# Tuning a minibinder against a PadR-family protein

The starting design is a 65-residue minibinder that rests its first and third helices against a mostly helical patch of its target, a PadR N-terminal domain-containing transcription regulator from a Candidatus Bathyarchaeota archaeon.

Target: MASVGAAGNSGVSKMKREFIERIVTSFLDVIVMAHFRDKSFSGYDVLTFVQKQHGLLLSPGTVYSRLYSMEREGLIKLVARRGKKRVYRLTDLGRLMVDVATSMDEIKAFIIKIFEQ

Starting design: MLSPQEQIIVDYARKLFRLGDPRRAKAKYDREGDEVASRLDPSQASLLRAFFDLVFRRALRAEEQ

The predicted pose of the binder on its target:
């Protein structure tokens, strides 16, 4: 049970990672659209970006399900298929959605206030 | 990167979202949306309508759950 002392620090780090994962998952559509606003991307590119940017290994199913949802809502469109690999771009609606979302300083301020409590 | 017409849509969206209540925002959009759309060319007017249709569909669905 060498983990008791490590569990103290590891437990805090684990809770922080779990909280960040909930935030990233909740805003995944905006996160994807902001990063890939003007370029093509696949589900693999999303997984790689989230891992590099936030240190999170999202399940592929979570990412692919969200991308399918976004396609149904008209936010992204399929622009190529290479075997099983689906390649997307934002639609005009997707670009507008992310432009509106990122222009709202009120959301940024709300998140900062939560952490300052 | 925003065209002048896209900026009109963004500014209007911010105005509605500052109301803080999706029902009030929807009511205001229902009264004003056609006038805002009339300042836009047809493709941007269609985009404005598609955007708010999606936004209000999502917001009102969440309230029903």
């Amino acid at each position: 049970m060498a983990s008791v002392g490590a569990a103290g620090n590891s437990g805090v780090s684990k809770m922080k990672r779990e909280f960040i994962e909930r935030i990233v998952t909740s805003f995944l559509d905006v996160i994807v659209m902001a990063h890939f606003r003007d370029k093509s991307f696949s589900g693999y590119d999303v997984l790689t970006f989230v891992q590099k940017q936030h240190g999170l290994l999202l399940s592929p199913g979570t990412v692919y399900s969200r991308l399918y949802s976004m396609e149904r809502e008209g936010l992204i469109k399929l622009v190529a298929r290479r075997g099983k690999k689906r390649v997307y771009r934002l639609t005009d609606l997707g670009r507008l959605m992310v432009d509106v979302a990122t222009s709202m300083d009120e959301i940024k301020a709300f998140i900062i206030k939560i952490f300052e409590q | 990167m925003l065209s002048p017409q896209e900026q009109i849509i963004v500014d209007y969206a911010r105005k509605l979202f500052r109301l803080g209540d999706p029902r009030r925002a929807k009511a205001k959009y229902d009264r004003e949306g056609d006038e805002v759309a009339s300042r836009l060319d047809p493709s941007q007017a269609s985009l404005l309508r598609a955007f708010f249709d999606l936004v209000f569909r999502r917001a009102l669905r969440a309230e029903e759950q």

Nonpolar side chains from these helices cover the target's L93, L96, M97 and V100, while binder arginines pair with its acidic D29, E73 and E106. Every structure and binding effect here is computed, not measured. Each trial alters the working design, meaning the best so far.

## Trial 1: L47A

The binder's L47, on helix 3, lies against target D92, L93 and L96. What happens when it shrinks to alanine?

Prediction: The variant comes out far behind, with no reliable placement on the target. A lone methyl group probably cannot cover the target's leucines.

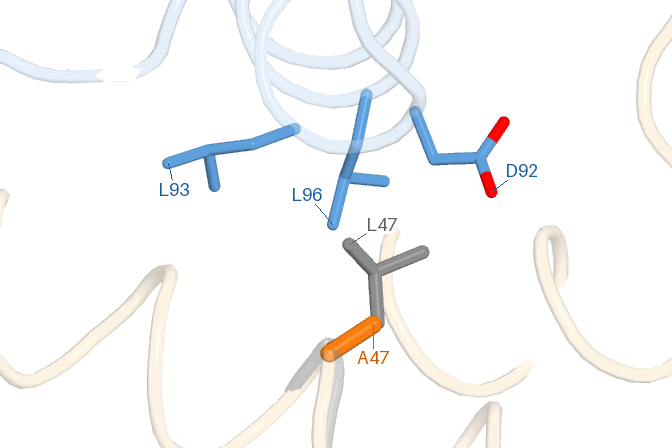
L47A laid onto the earlier pose, with the old side chain gray, the new one orange, and target D92, L93 and L96 blue. Here and below, any dashes link polar atoms that lie close in one sampled model; a bond that most other predictions lack is treated as absent in the text.

## Trial 2: V55L

On helix 3, the binder's V55 touches target M97. How does the longer leucine fare?

Prediction: Binding is expected to be weaker. Leucine still touches M97, so the contacts alone do not explain the loss.

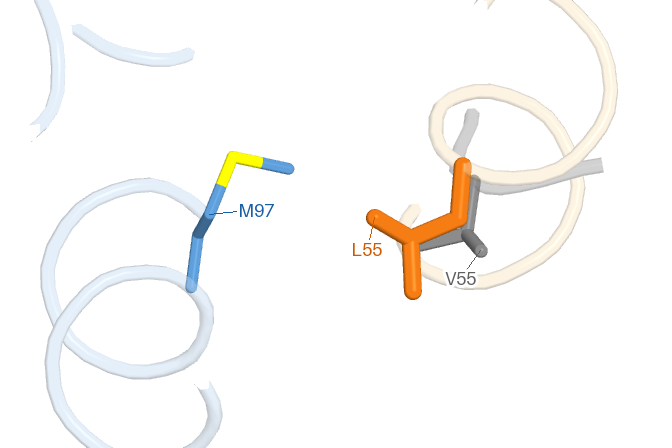
V55L beside target M97.

## Trial 3: F51I

The binder's F51, on helix 3, sits among target L93, L96, M97 and V100. What does isoleucine do here?

Prediction: This design falls far behind and finds no dependable binding position. Isoleucine is nonpolar too, but likely lacks the ring's reach across this patch.

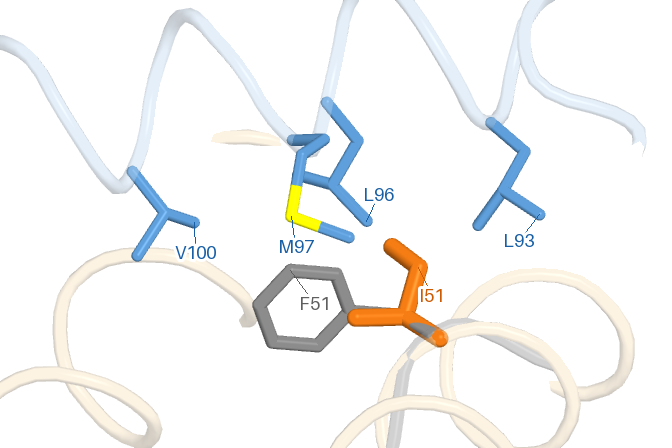
F51I laid onto the earlier pose, with target L93, L96, M97 and V100.

## Trial 4: R18Y

On binder helix 1, R18 forms a salt bridge, a pairing of opposite charges, with target E106. What if it becomes tyrosine?

Prediction: The designs come out about level, and R18 stays. Tyrosine leans on E106 and hydrogen-bonds to it. Either that compensates, or the salt bridge contributes little.

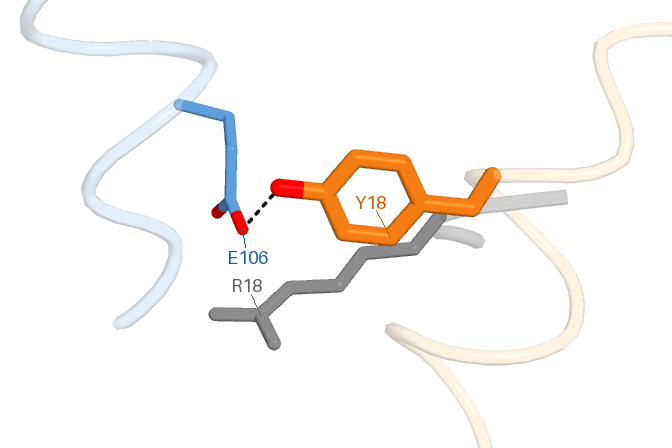
R18Y beside target E106.

## Trial 5: R58K

The binder's R58, on helix 3, forms salt bridges with target D29 and E73. How does lysine, also positive, compare?

Prediction: The variant is predicted to bind more weakly. Lysine keeps E73 and touches target F115, but loses D29. Binder R14 also meets target I107, and binder F17 and P22 meet target F110. These additions apparently cannot replace arginine's broad charged tip, which can span neighboring acids.

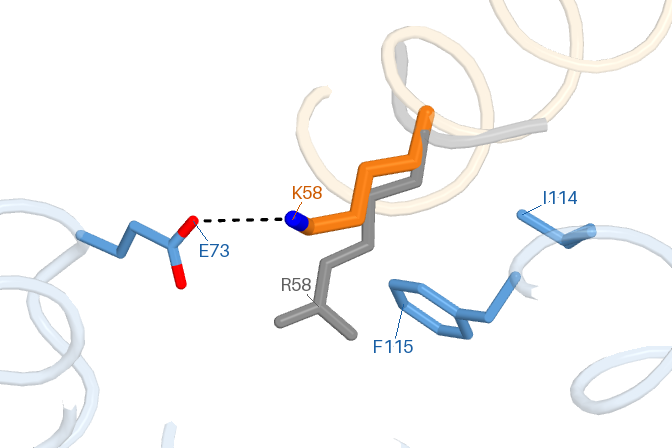
R58K with target E73, I114 and F115, the old binder laid onto the new pose.

## Trial 6: L54I

On helix 3, the binder's L54 nestles against target E73, L75 and M97. What does its isomer isoleucine change?

Prediction: Isoleucine comes out behind. It keeps L75 and M97 but trades E73 for target L93, while binder R14 gains a hydrogen bond to the backbone of target S103. Branching closer to the backbone may suit this site less well.

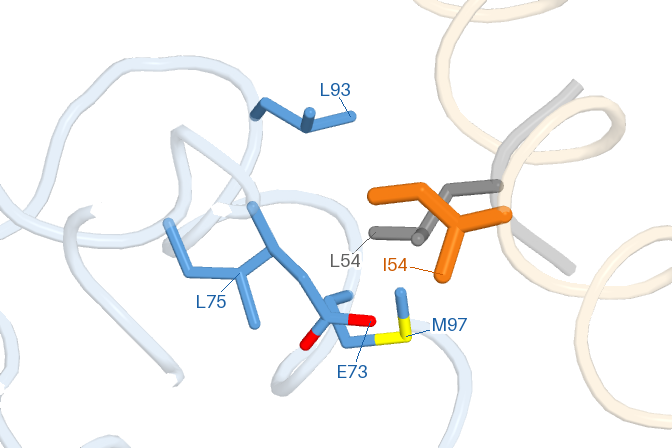
L54I among target E73, L75, L93 and M97.

## Trial 7: L60F

The binder's L60, on helix 3, has no lasting contact with the target. What follows from making it phenylalanine?

Prediction: The variant is predicted to bind more tightly, and L60F joins the working design. Phenylalanine makes no lasting contact either, but neighboring binder R61 gains a salt bridge with target E73. The benefit may be indirect, through a shift in how the helix sits.

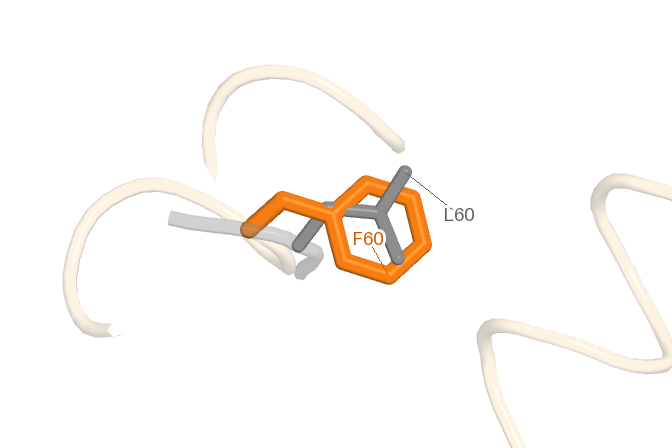
L60F, with no target residue close enough to draw.

## Trial 8: F51A

The ring of binder F51 spans target L93, L96, M97 and V100. With L60F in place, how does alanine fare here?

Prediction: It lands far behind the working design, without a trustworthy bound arrangement. As with isoleucine, losing the ring probably leaves the center of the interface underfilled.

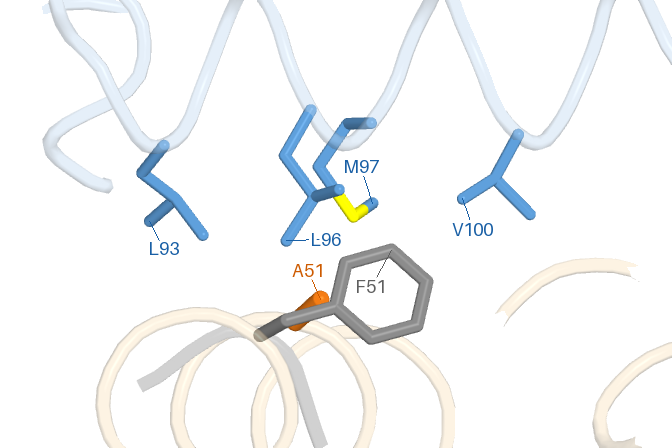
F51A with target L93, L96, M97 and V100.

## Trial 9: R18S

Binder R18 pairs with target E106. What happens with a small, neutral serine instead?

Prediction: The result is essentially unchanged, and R18 is retained. Serine has no consistent target contact, binder A13 and F17 lose touch with target V100, and binder E6 comes near the like-charged target D99. Together with tyrosine, this suggests the E106 salt bridge is dispensable.

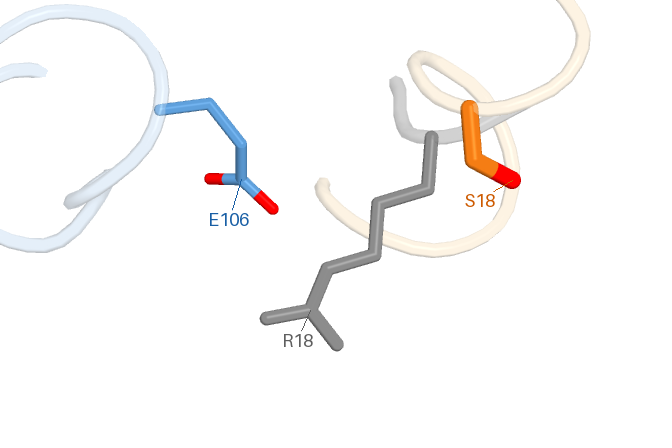
R18S beside target E106.

## Trial 10: L47H

Binder L47 touches target D92 as well as L93 and L96. How does histidine suit this mixed surface?

Prediction: Binding is expected to be much weaker, and no convincing placement emerges. Histidine offers more bulk than alanine but is flat and polar, so the site seems to need nonpolar character as well as size.

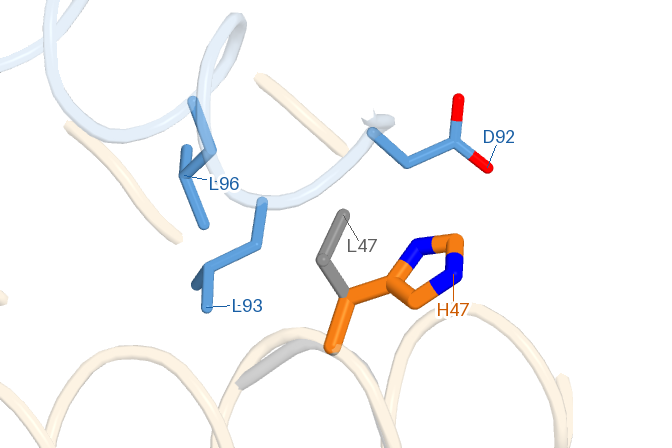
L47H laid onto the earlier pose, with target D92, L93 and L96.

## Trial 11: E6R

On helix 1, the binder's E6 has no regular partner on the target. What does reversing its charge with arginine do?

Prediction: The variant comes out ahead, so the working design now carries E6R+L60F. Arginine lies along target L96 and D99 and forms a salt bridge with D99, which binder V10 now touches too. The charge pairing and added packing plausibly outweigh its closeness to the target's positive R37.

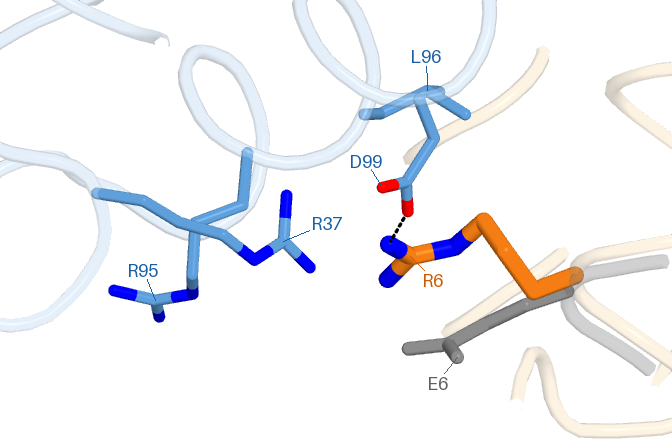
E6R with target R37, R95, L96 and D99.

## Trial 12: R58K

Binder R58 still bridges target D29 and E73. How does lysine fare alongside E6R+L60F?

Prediction: Once more, lysine comes out behind. It pairs only with E73, and binder L54 loses contact with target M97. The missing D29 bridge is common to both lysine trials, making it the likely cause.

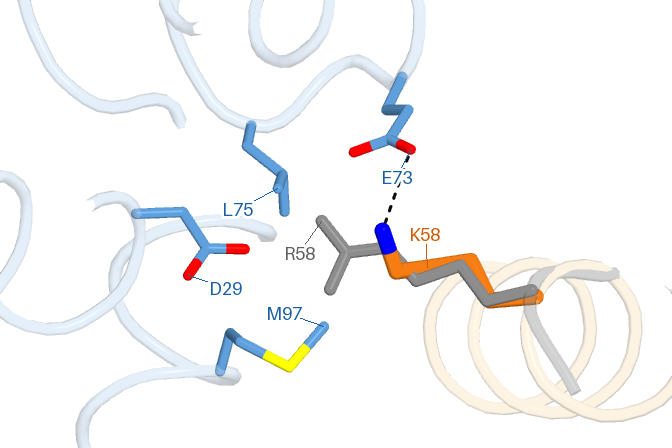
R58K with target D29, E73, L75 and M97.

## Trial 13: F17Y

The binder's F17, on helix 1, rests on target V100 and M104. What comes of adding a hydroxyl to make tyrosine?

Prediction: Modelled binding is about the same, so F17 remains. Tyrosine keeps M104 but not V100, which suggests that this ring's contact with V100 matters little.

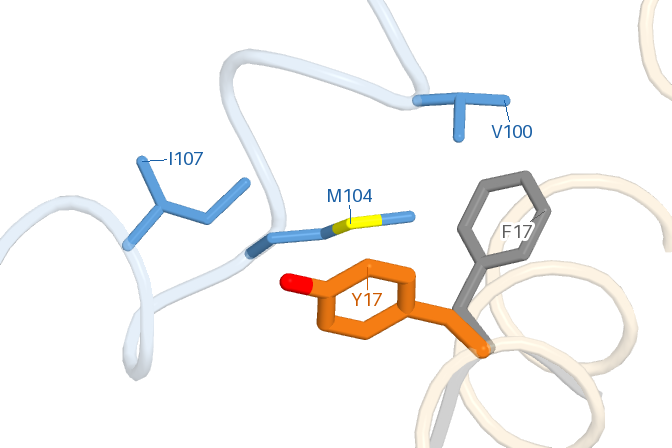
F17Y with target V100, M104 and I107.

## Trial 14: L54S

Binder L54 meets target E73, L75 and M97. What is the effect of a small, polar serine?

Prediction: The design is predicted to bind far more weakly. Serine only grazes M97, binder A50 parts from target L93, and binder R58 loses its bridge to target D29. Leucine may both fill this site and hold its neighbors in position.

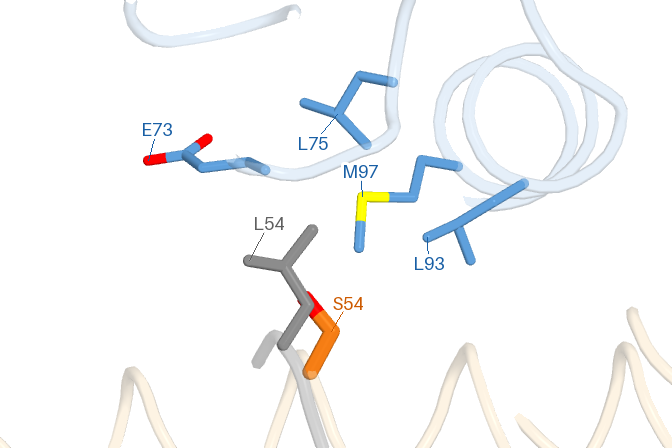
L54S among target E73, L75, L93 and M97.

## Trial 15: R58G

Binder R58 reaches target D29 and E73. What if glycine, which has no side chain, takes its place?

Prediction: This substitution trails by a wide margin. Glycine makes no sustained target contact. Losing the charge pairing altogether likely explains a larger drop than with lysine, and glycine may also loosen the helix.

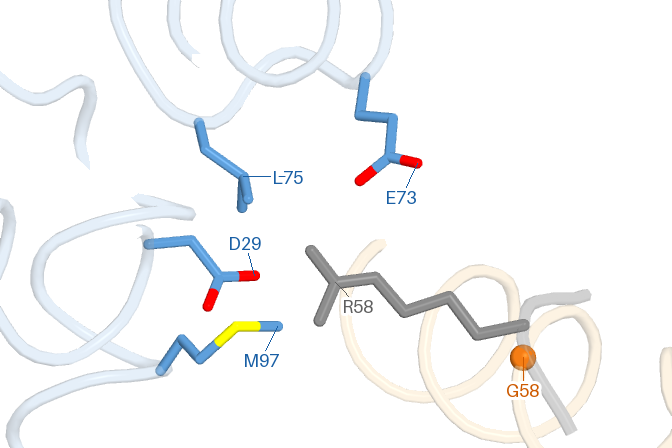
R58G with target D29, E73, L75 and M97.

## Trial 16: A50R

On helix 3, the binder's A50 sits against target L93. How does a long, charged arginine compare?

Prediction: It is roughly a tie, and A50 is kept. Arginine only brushes L93 and gains no salt bridge, so the position seems to tolerate a larger residue without rewarding it.

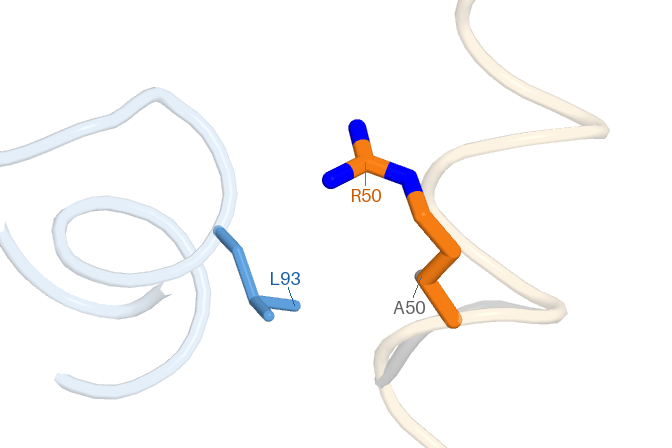
A50R beside target L93.

## Trial 17: L54F

Binder L54 is tucked against target E73, L75 and M97. What does the larger phenylalanine do there?

Prediction: The variant finishes far behind. The ring touches the same residues, but binder A50 loses target L93, while binder R18 gains packing against target E106. With isoleucine and serine also behind, the site seems to select leucine's shape, and a ring may push the helix out of place.

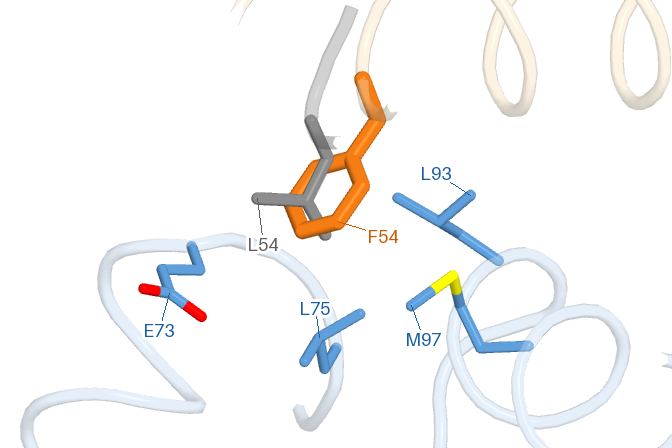
L54F among target E73, L75, L93 and M97.

## The final design: E6R+L60F

The best design overall carries E6R+L60F and comes out far ahead of the start in the prediction, with a confidently modelled interface.

Final design: MLSPQRQIIVDYARKLFRLGDPRRAKAKYDREGDEVASRLDPSQASLLRAFFDLVFRRAFRAEEQ

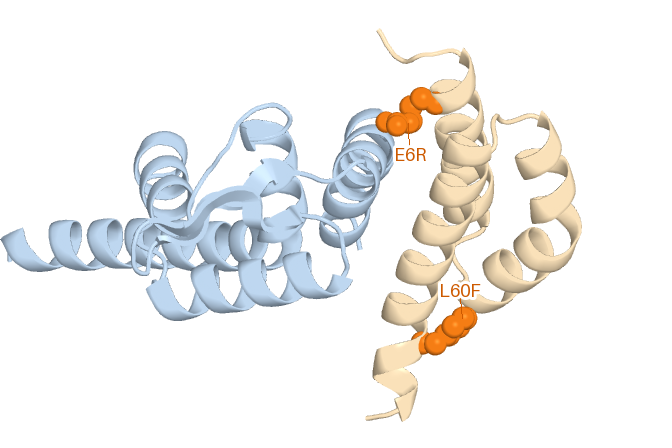
The final complex, with the target pale blue, the binder pale orange, and the side chains of E6R+L60F as orange spheres.

## What this target wants from a binder

The predictions favor a closely fitted nonpolar core on binder helix 3: leucine at 47, phenylalanine at 51 and leucine at 54, together covering target L75, L93, L96, M97 and V100. Every substitution tried at these positions falls behind, even the nonpolar ones. At neighboring position 55, valine is preferred to leucine.

Around that core, they favor arginines facing the target's acids: binder R58 for D29 and E73, and binder R6 for D99. Phenylalanine at binder position 60 also helps, possibly by bringing R61 to target E73. Not every salt bridge matters equally, since binder position 18 tolerates the substitutions tried, as do 17 and 50.

The changes to avoid, by these predictions, are shrinking or reshaping the core side chains, making them polar, and giving up arginine at 58, even for lysine.